Designing a minibinder against a predicted Eggerthellaceae transcriptional regulator

The surface covered by the binder was a short helix and its two flanking loops on a predicted transcriptional regulator from Eggerthellaceae. Lysine and arginine side chains made this patch mostly positive. The target sequence may represent just one domain of the protein.

Target sequence: MEIQLNRLRNLRGLSQEDMAQRLGIKKSRYGTWERGERMMNLAQACQCCDVLGCSLDELAGREAPHLYTDRRQETLNEDFARLDNEGKDAAMAAVRGIASMQAEKSVSRPRSDGAEGAA

Starting binder, 70 residues: ESIFERIRRAMLGAQDLEEMERYIDEYWDEVEEEEAEGEEGEGEEEEDEILMDIYRSFKRANEERAREYQ

In silico complex, binder last:
Amino acid sequence: MEIQLNRLRNLRGLSQEDMAQRLGIKKSRYGTWERGERMMNLAQACQCCDVLGCSLDELAGREAPHLYTDRRQETLNEDFARLDNEGKDAAMAAVRGIASMQAEKSVSRPRSDGAEGAA
Amino acid sequence: ESIFERIRRAMLGAQDLEEMERYIDEYWDEVEEEEAEGEEGEGEEEEDEILMDIYRSFKRANEERAREYQ
Repeated sequence: MEIQLNRLRNLRGLSQEDMAQRLGIKKSRYGTWERGERMMNLAQACQCCDVLGCSLDELAGREAPHLYTDRRQETLNEDFARLDNEGKDAAMAAVRGIASMQAEKSVSRPRSDGAEGAA
Repeated sequence: ESIFERIRRAMLGAQDLEEMERYIDEYWDEVEEEEAEGEEGEGEEEEDEILMDIYRSFKRANEERAREYQ
């Protein structure tokens, strides 16, 4: 596991002193974490994530567990996150509608359309 | 007696790595608490390096001792 403090800090344009000040610790203590001389505990790692705006997986330099096998899911998540509240509601309605139709198809046989919209 | 001198003495007497790490964490915690009270801390960087050198030397000696036991 390679801790990504140096890379993430530089991406944010923060000095080591900036990091230490935001964390409320000595710059030299922070330096021991970046050099791998000491390991921060979980609480300290979470604080670093809060300052850097990153996840623990990003800080640890590991891939987040794949929760989804379909690559379209990542794109969908990104697009959904950028929508306003009205857009999110519309997207949810569309997806729910499609999911409902597919679930009905997977039941032992498709039902005839009864022309009712309630449900 | 200063935080640095007390911790330095404790670190020089540490018997294992767990004890050593507790002492240096105690140093950091106390220094950071003191700085939060607005104390001036110039020169503390040199003290920090001294303590880290003790820590590194201890780790190296501890690893060499482990190899000799093989």

The site ran from target Gly24 to Arg38, with Ser28, Arg29, Thr32 and Arg35 in the helix, Gly24, Ile25 and Lys26 in the loop before it, and Gly36, Glu37 and Arg38 in the loop after it. The binder faced it mainly with its second and third helices. Every structure and outcome here was computed, and none was confirmed by experiment. Each step made one or two substitutions in the current lead, the best design up to that point, and was judged against it.

Step 1. Changing binder glutamate 32 to glutamine and arginine 56 to histidine was predicted to diminish binding sharply. Glu32, in the second helix, had rested against target Ile25, hydrogen-bonded to the Lys26 backbone and formed a salt bridge with Arg29. Arg56, in the third helix, had paired with target Glu37 while lying near the like-charged Arg35. The variant could not be placed reliably on the target. Both substitutions removed a charge, so either could have been responsible.

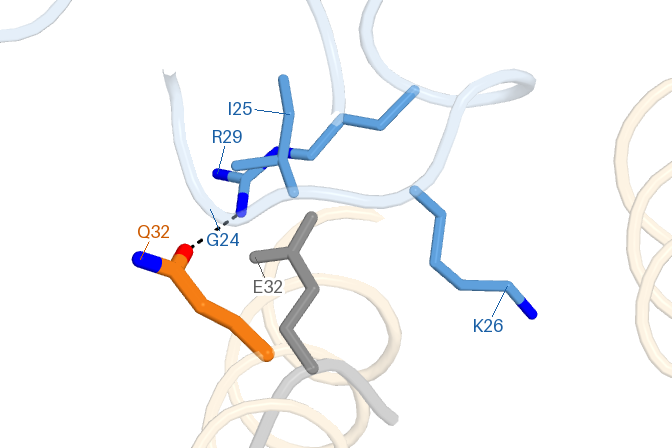
Binder glutamate 32 to glutamine, with the old side chain in gray, the new one in orange, and target Gly24, Ile25, Lys26 and Arg29 in blue. Here and below, any dashes link polar atoms that lie close in one sampled model; only those that persist from model to model count as bonds in the text.

Step 2. With glutamate 32 to tryptophan alone, the design was expected to be a much weaker binder. No dependable binding arrangement emerged. A bulky, neutral indole cannot replace the salt bridge to target Arg29, and it may also have fitted poorly beside Ile25 and Lys26.

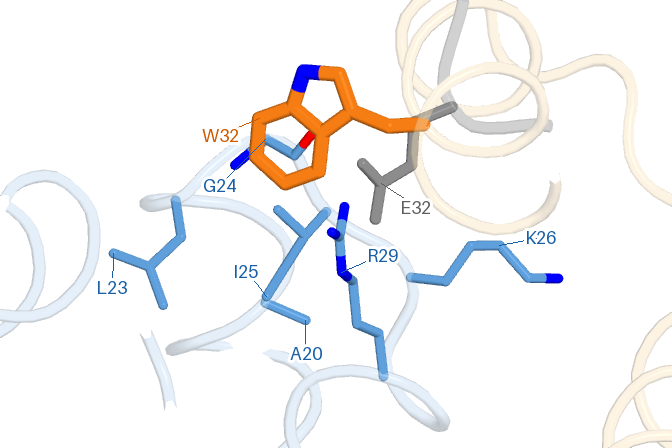
Glutamate 32 to tryptophan, overlaid on the earlier design's pose near target Ile25, Lys26 and Arg29.

Step 3. Aspartate 25 to tyrosine, in the binder's second helix, was computed to be highly unfavorable. Asp25 had formed a salt bridge with target Arg38, and the variant's position on the target was uncertain. Tyrosine can stack against arginine, but that apparently was no substitute for a negative charge here.

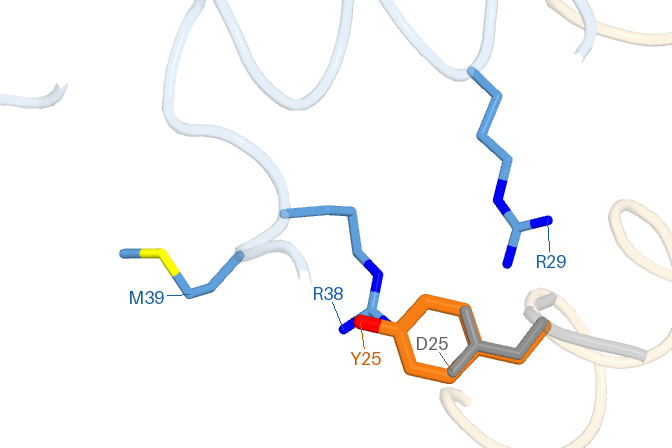
Aspartate 25 to tyrosine, overlaid on the earlier design's pose beside target Arg29, Arg38 and Met39.

Step 4. Glutamate 32 to aspartate, together with glutamate 44 to tyrosine, gave what was expected to be a weaker binder. The first substitution shortened the acid facing target Arg29. The second removed an acid from the binder loop between the second and third helices, where it had paired with target Lys26. The modelled complex was too uncertain to yield new contacts, and the two effects could not be separated.

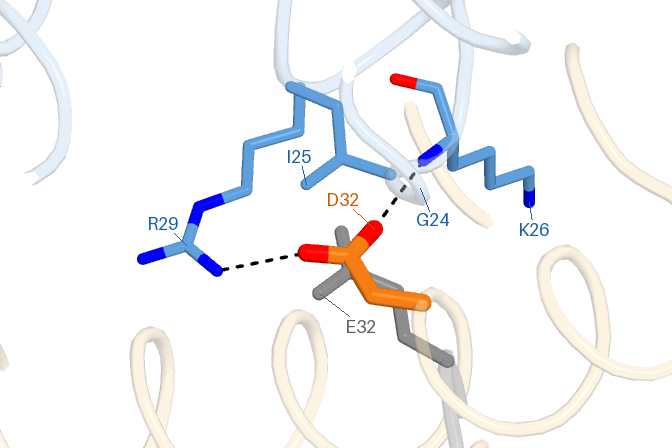
Glutamate 32 to aspartate, with target Gly24, Ile25, Lys26 and Arg29.

Step 5. Aspartate 25 to histidine was predicted to diminish binding greatly. As with tyrosine, the binder found no trustworthy placement. Histidine is smaller than tyrosine and can form hydrogen bonds, but it too lacks a negative charge. The two results suggested that target Arg38 needed a compact, acidic partner at this position.

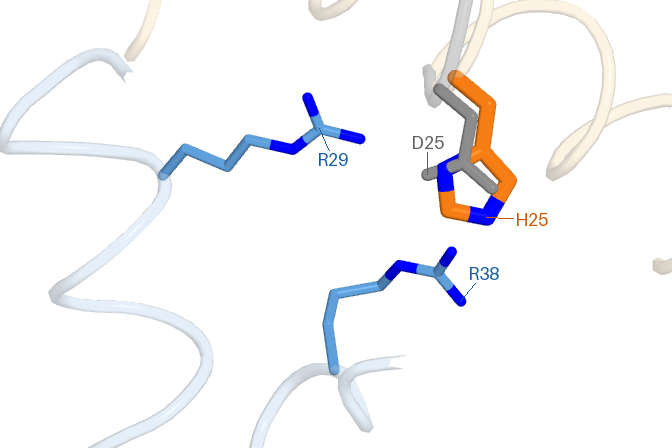
Aspartate 25 to histidine, overlaid on the earlier design's pose next to target Arg29 and Arg38.

Step 6. Glutamate 44 to alanine left predicted binding about the same, and the current lead was kept. The binder loop's salt bridge with target Lys26 gave way to a glancing contact. Ion pairs on flexible, exposed loops often contribute little, and binder Asp48 may have been partner enough for that lysine.

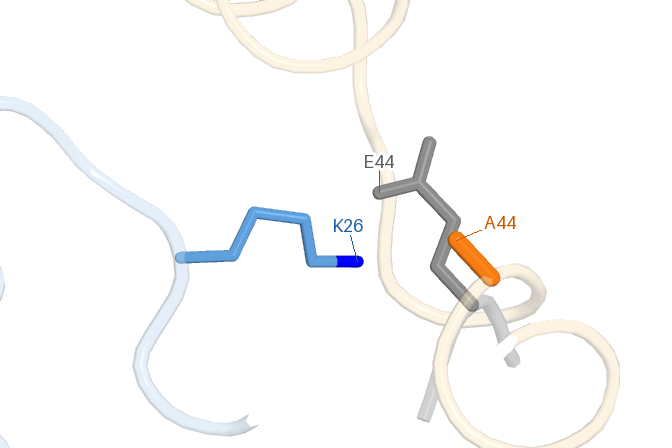
Glutamate 44 to alanine, with target Lys26.

Step 7. Aspartate 48 to glutamine, in the binder's third helix, was computed to be strongly unfavorable. Asp48 had formed a salt bridge with target Lys26 and had both touched and hydrogen-bonded to Ser28. With the longer, neutral glutamine, no reliable complex was obtained. Set beside step 6, this suggested that the helix-borne acid mattered far more than the one on the loop.

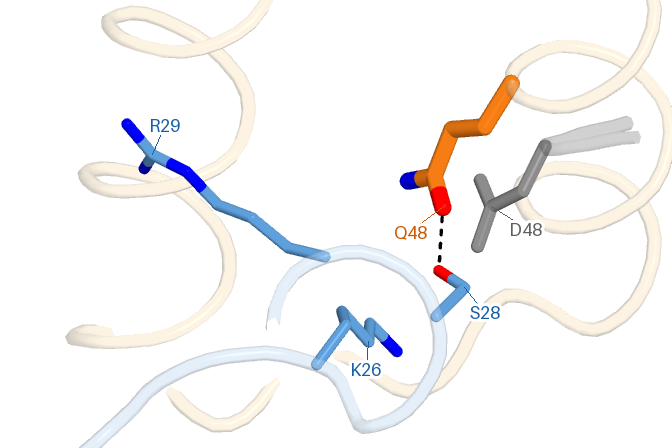
Aspartate 48 to glutamine, with target Lys26, Ser28 and Arg29.

Step 8. Leucine 17 to methionine was predicted to boost binding, and this design became the current lead. Neither side chain, in the binder's second helix, made consistent contact with the target. Elsewhere, binder Glu21 stopped packing against target Arg38. The contacts did not explain the gain, though a subtle change in the binder's own packing was one possibility.

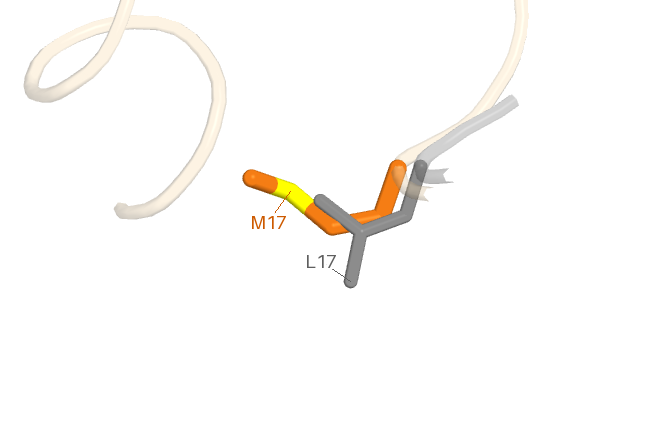
Leucine 17 to methionine, with no target residue near enough to be drawn.

Step 9. Glutamate 32 to aspartate, now by itself, was computed to be unfavorable. Asp32 kept the salt bridge with target Arg29 but lost the packing against Ile25 and Arg29 and the hydrogen bond to the Lys26 backbone. Binder Asp25 also lost a salt bridge that it made with target Arg29 in the current lead. Charge alone seemed insufficient, probably because aspartate is one methylene too short to reach all these partners.

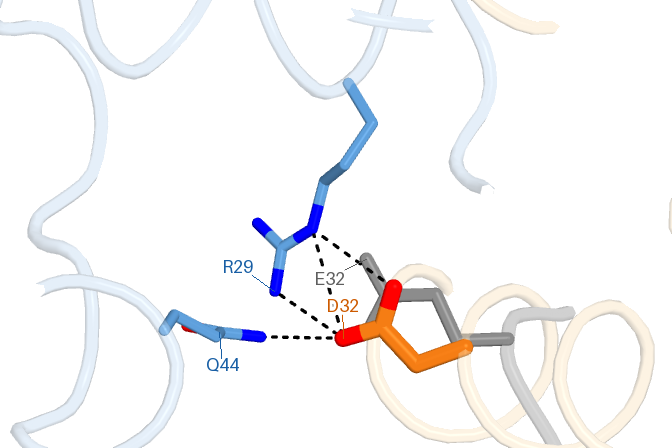
Glutamate 32 to aspartate, with the earlier binder overlaid on the new pose, near target Arg29 and Gln44.

Step 10. The design carrying tyrosine 55 to tryptophan was expected to be a weaker binder. Tyr55, in the third helix, had hydrogen-bonded to the backbone of target Glu37 and lain against Arg38, whereas Trp55 only packed against Glu37. Binder Ile24, Asp25 and Trp28 lost contacts with target Arg38, Arg29 and Lys26, respectively, while binder Glu35 gained contacts with target Ile25, Lys26 and Arg29. The larger ring, which lacks tyrosine's hydroxyl, appeared to have shifted the binder on the site.

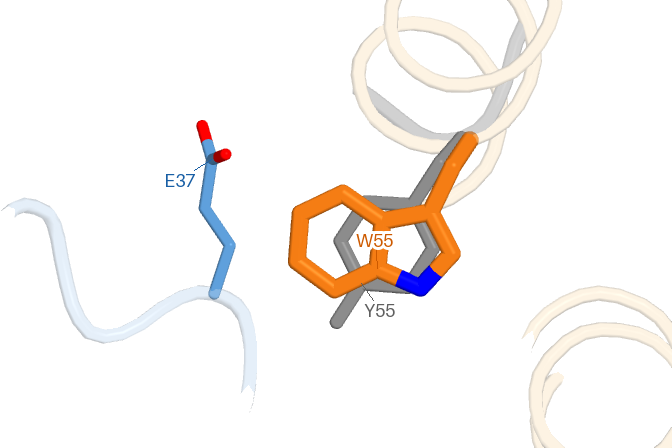
Tyrosine 55 to tryptophan, with the earlier binder overlaid on the new pose, beside target Glu37.

Step 11. Glutamate 1 to glutamine was computed to be roughly neutral and was not carried forward. Neither residue at the binder's amino terminus engaged the target consistently, which probably explained why this charge was dispensable.

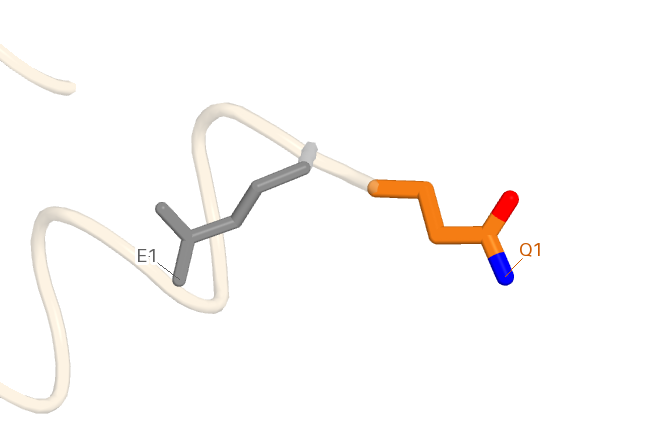
Glutamate 1 to glutamine, with the earlier binder overlaid on the new pose and no target residue close enough to show.

Step 12. Glutamate 32 to methionine was predicted to diminish binding. Met32 lay against target Gly24 and Ile25 but made neither the hydrogen bond to the Lys26 backbone nor the salt bridge with Arg29. Methionine offers reach without charge, and aspartate had offered charge without reach, so the position seemed to need both.

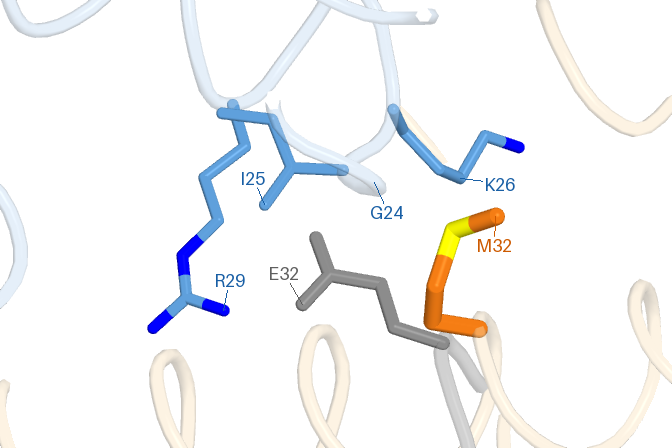
Glutamate 32 to methionine, with target Gly24, Ile25, Lys26 and Arg29.

Step 13. Tryptophan 28 to phenylalanine, combined with glutamate 44 to aspartate, produced what was expected to be a stronger binder, which became the current lead. In the second helix, Trp28 had contacted target Lys26, Ser28, Arg29 and Thr32, while Phe28 kept only Lys26 and Arg29. On the loop, Glu44 no longer had a stable contact by this stage, and Asp44 just grazed target Lys26. Binder Asp48 gained packing against that lysine. The smaller ring may have let the interface settle more snugly, but neither substitution was tested alone.

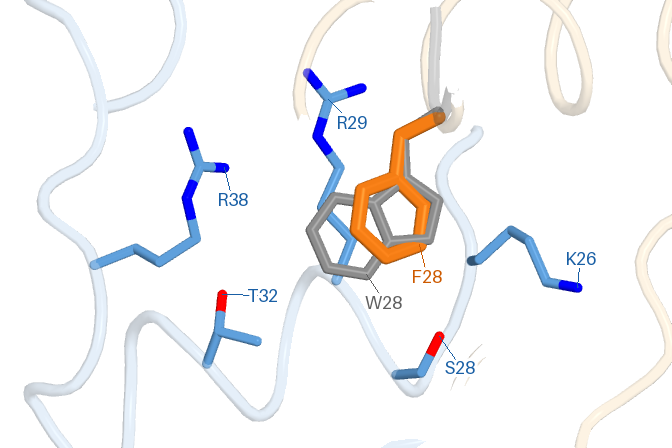
Tryptophan 28 to phenylalanine, with target Lys26, Ser28, Arg29, Thr32 and Arg38.

Step 14. Alanine 10 to arginine and valine 31 to serine together made little difference to predicted binding, and neither was retained. Position 10, in the binder's first helix, had no lasting target contact with either residue. Val31, in the second helix, had packed against target Lys26, which Ser31 only brushed. That small hydrophobic contact seemed to be a minor one.

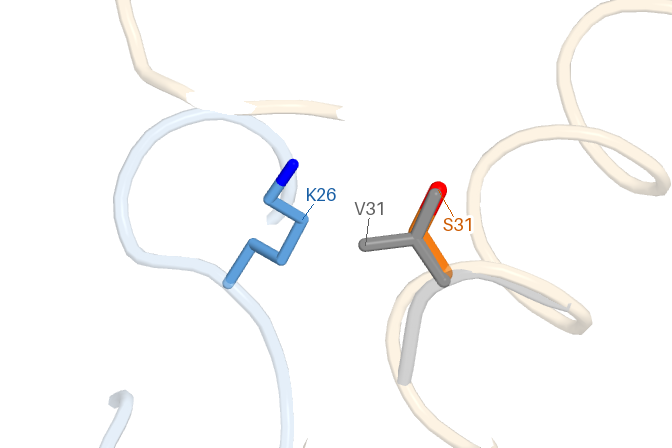
Valine 31 to serine, with target Lys26.

Step 15. Aspartate 29 to glutamate, paired with aspartate 44 to tryptophan, was computed to be very unfavorable. Asp29, in the binder's second helix, had formed a salt bridge with target Arg29, but Glu29 made no regular contact. Trp44 packed against target Lys26, while binder Glu32 lost its packing there. The longer acid may have been misaligned, or the bulky loop residue may have disturbed the fit around the lysine.

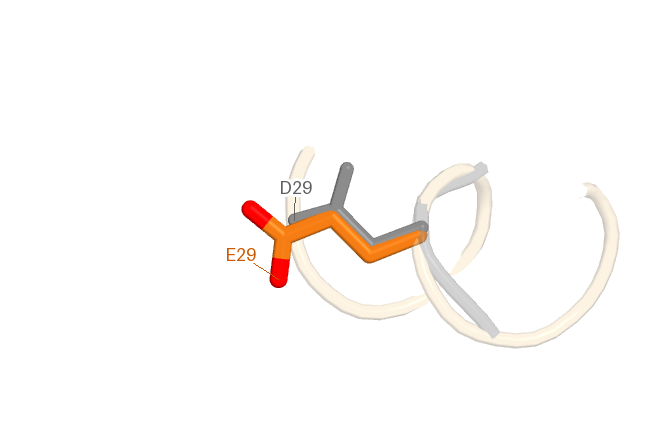
Aspartate 29 to glutamate, with the earlier binder overlaid on the new pose and no target residue within drawing range.

Step 16. With phenylalanine 28 to isoleucine and aspartate 48 to alanine, the design was expected to be a far weaker binder. These substitutions removed the ring lying against target Lys26 and Arg29 and the acid engaging Lys26 and Ser28. The variant had no well-defined placement. Given step 7, losing Asp48 could have been enough, so the effect of isoleucine remained unknown.

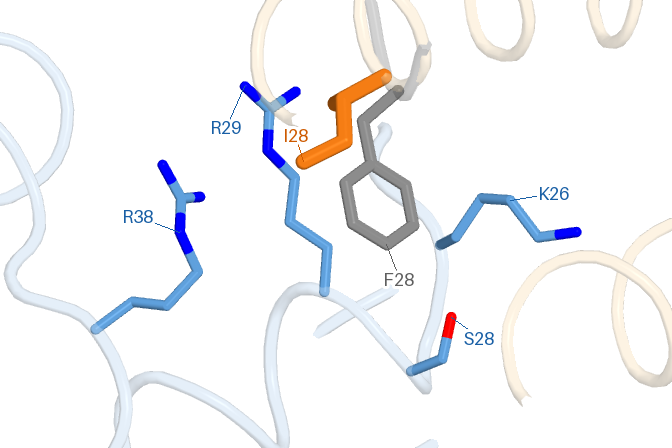
Phenylalanine 28 to isoleucine, overlaid on the earlier design's pose among target Lys26, Ser28, Arg29 and Arg38.

Step 17. Glutamate 32 to phenylalanine and glycine 43 to tryptophan were together predicted to diminish binding markedly. Like methionine, Phe32 rested on target Gly24 and Ile25 and gave up the polar contacts with Lys26 and Arg29. In the binder loop, Gly43 had skimmed target Lys26, and Trp43 made no persistent contact. The loss fitted the earlier results at position 32, although replacing a flexible glycine may have added to it.

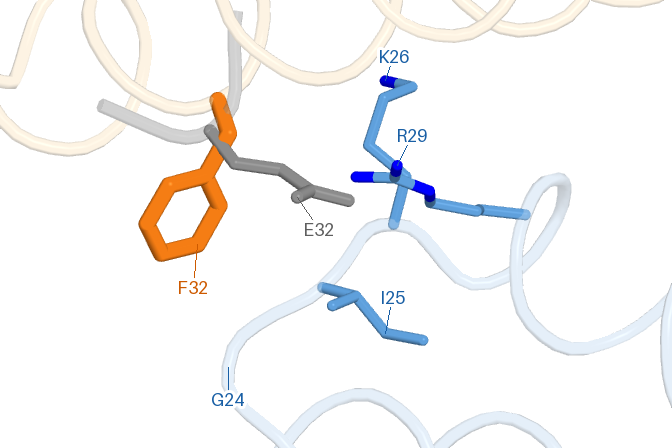
Glutamate 32 to phenylalanine, with target Gly24, Ile25, Lys26 and Arg29.

Step 18. Aspartate 29 to glutamate, this time with arginine 56 to isoleucine, was computed to be unfavorable. Glu29 hardly reached target Arg29, so that salt bridge was again lost. Ile56 removed the like-charge encounter with target Arg35 but replaced the salt bridge to Glu37 with simple packing. Binder Met52 gained contact with target Arg38, while binder Asp48 lost its packing on target Lys26 and binder Tyr55 its hydrogen bond to the target Glu37 backbone. Either missing ion pair could have accounted for the result.

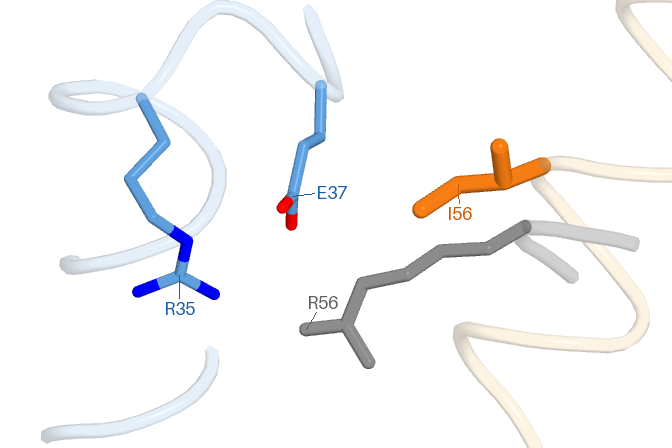
Arginine 56 to isoleucine, with target Arg35 and Glu37.

The best design overall came from step 13 and carried leucine 17 to methionine, tryptophan 28 to phenylalanine and glutamate 44 to aspartate. It was expected to be a much stronger binder than the starting design, and its interface was modelled with confidence.

Final binder: ESIFERIRRAMLGAQDMEEMERYIDEYFDEVEEEEAEGEEGEGDEEEDEILMDIYRSFKRANEERAREYQ

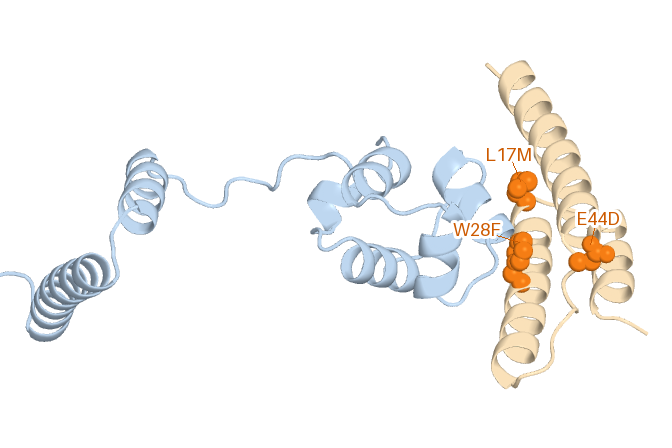
The whole final complex, with the target in pale blue, the binder in pale orange and the side chains that differ from the start as orange spheres.

For this target, the predictions favored helix-borne acids of the right length facing its basic residues. The clearest cases were binder Glu32, spanning target Ile25, the Lys26 backbone and Arg29; binder Asp25, pairing with target Arg29 and Arg38; and binder Asp48, engaging target Lys26 and Ser28. They also favored tyrosine over tryptophan at binder position 55, where it hydrogen-bonded to the target Glu37 backbone and lay against Arg38.

Support was less direct for binder Phe28 against target Lys26 and Arg29, binder Asp29 opposite target Arg29, and binder Arg56 opposite target Glu37, because these positions changed only in pairs of substitutions. Binder Met17 was favored without an evident interface role. Binder Glu21, Ile24, Met52 and Lys59 contacted the target but were never varied, while positions 1, 10 and 31 tolerated the changes tried and position 44 tolerated alanine. The predictions argued against neutralizing the key acids, shortening Glu32, or trading their polar contacts for hydrophobic bulk.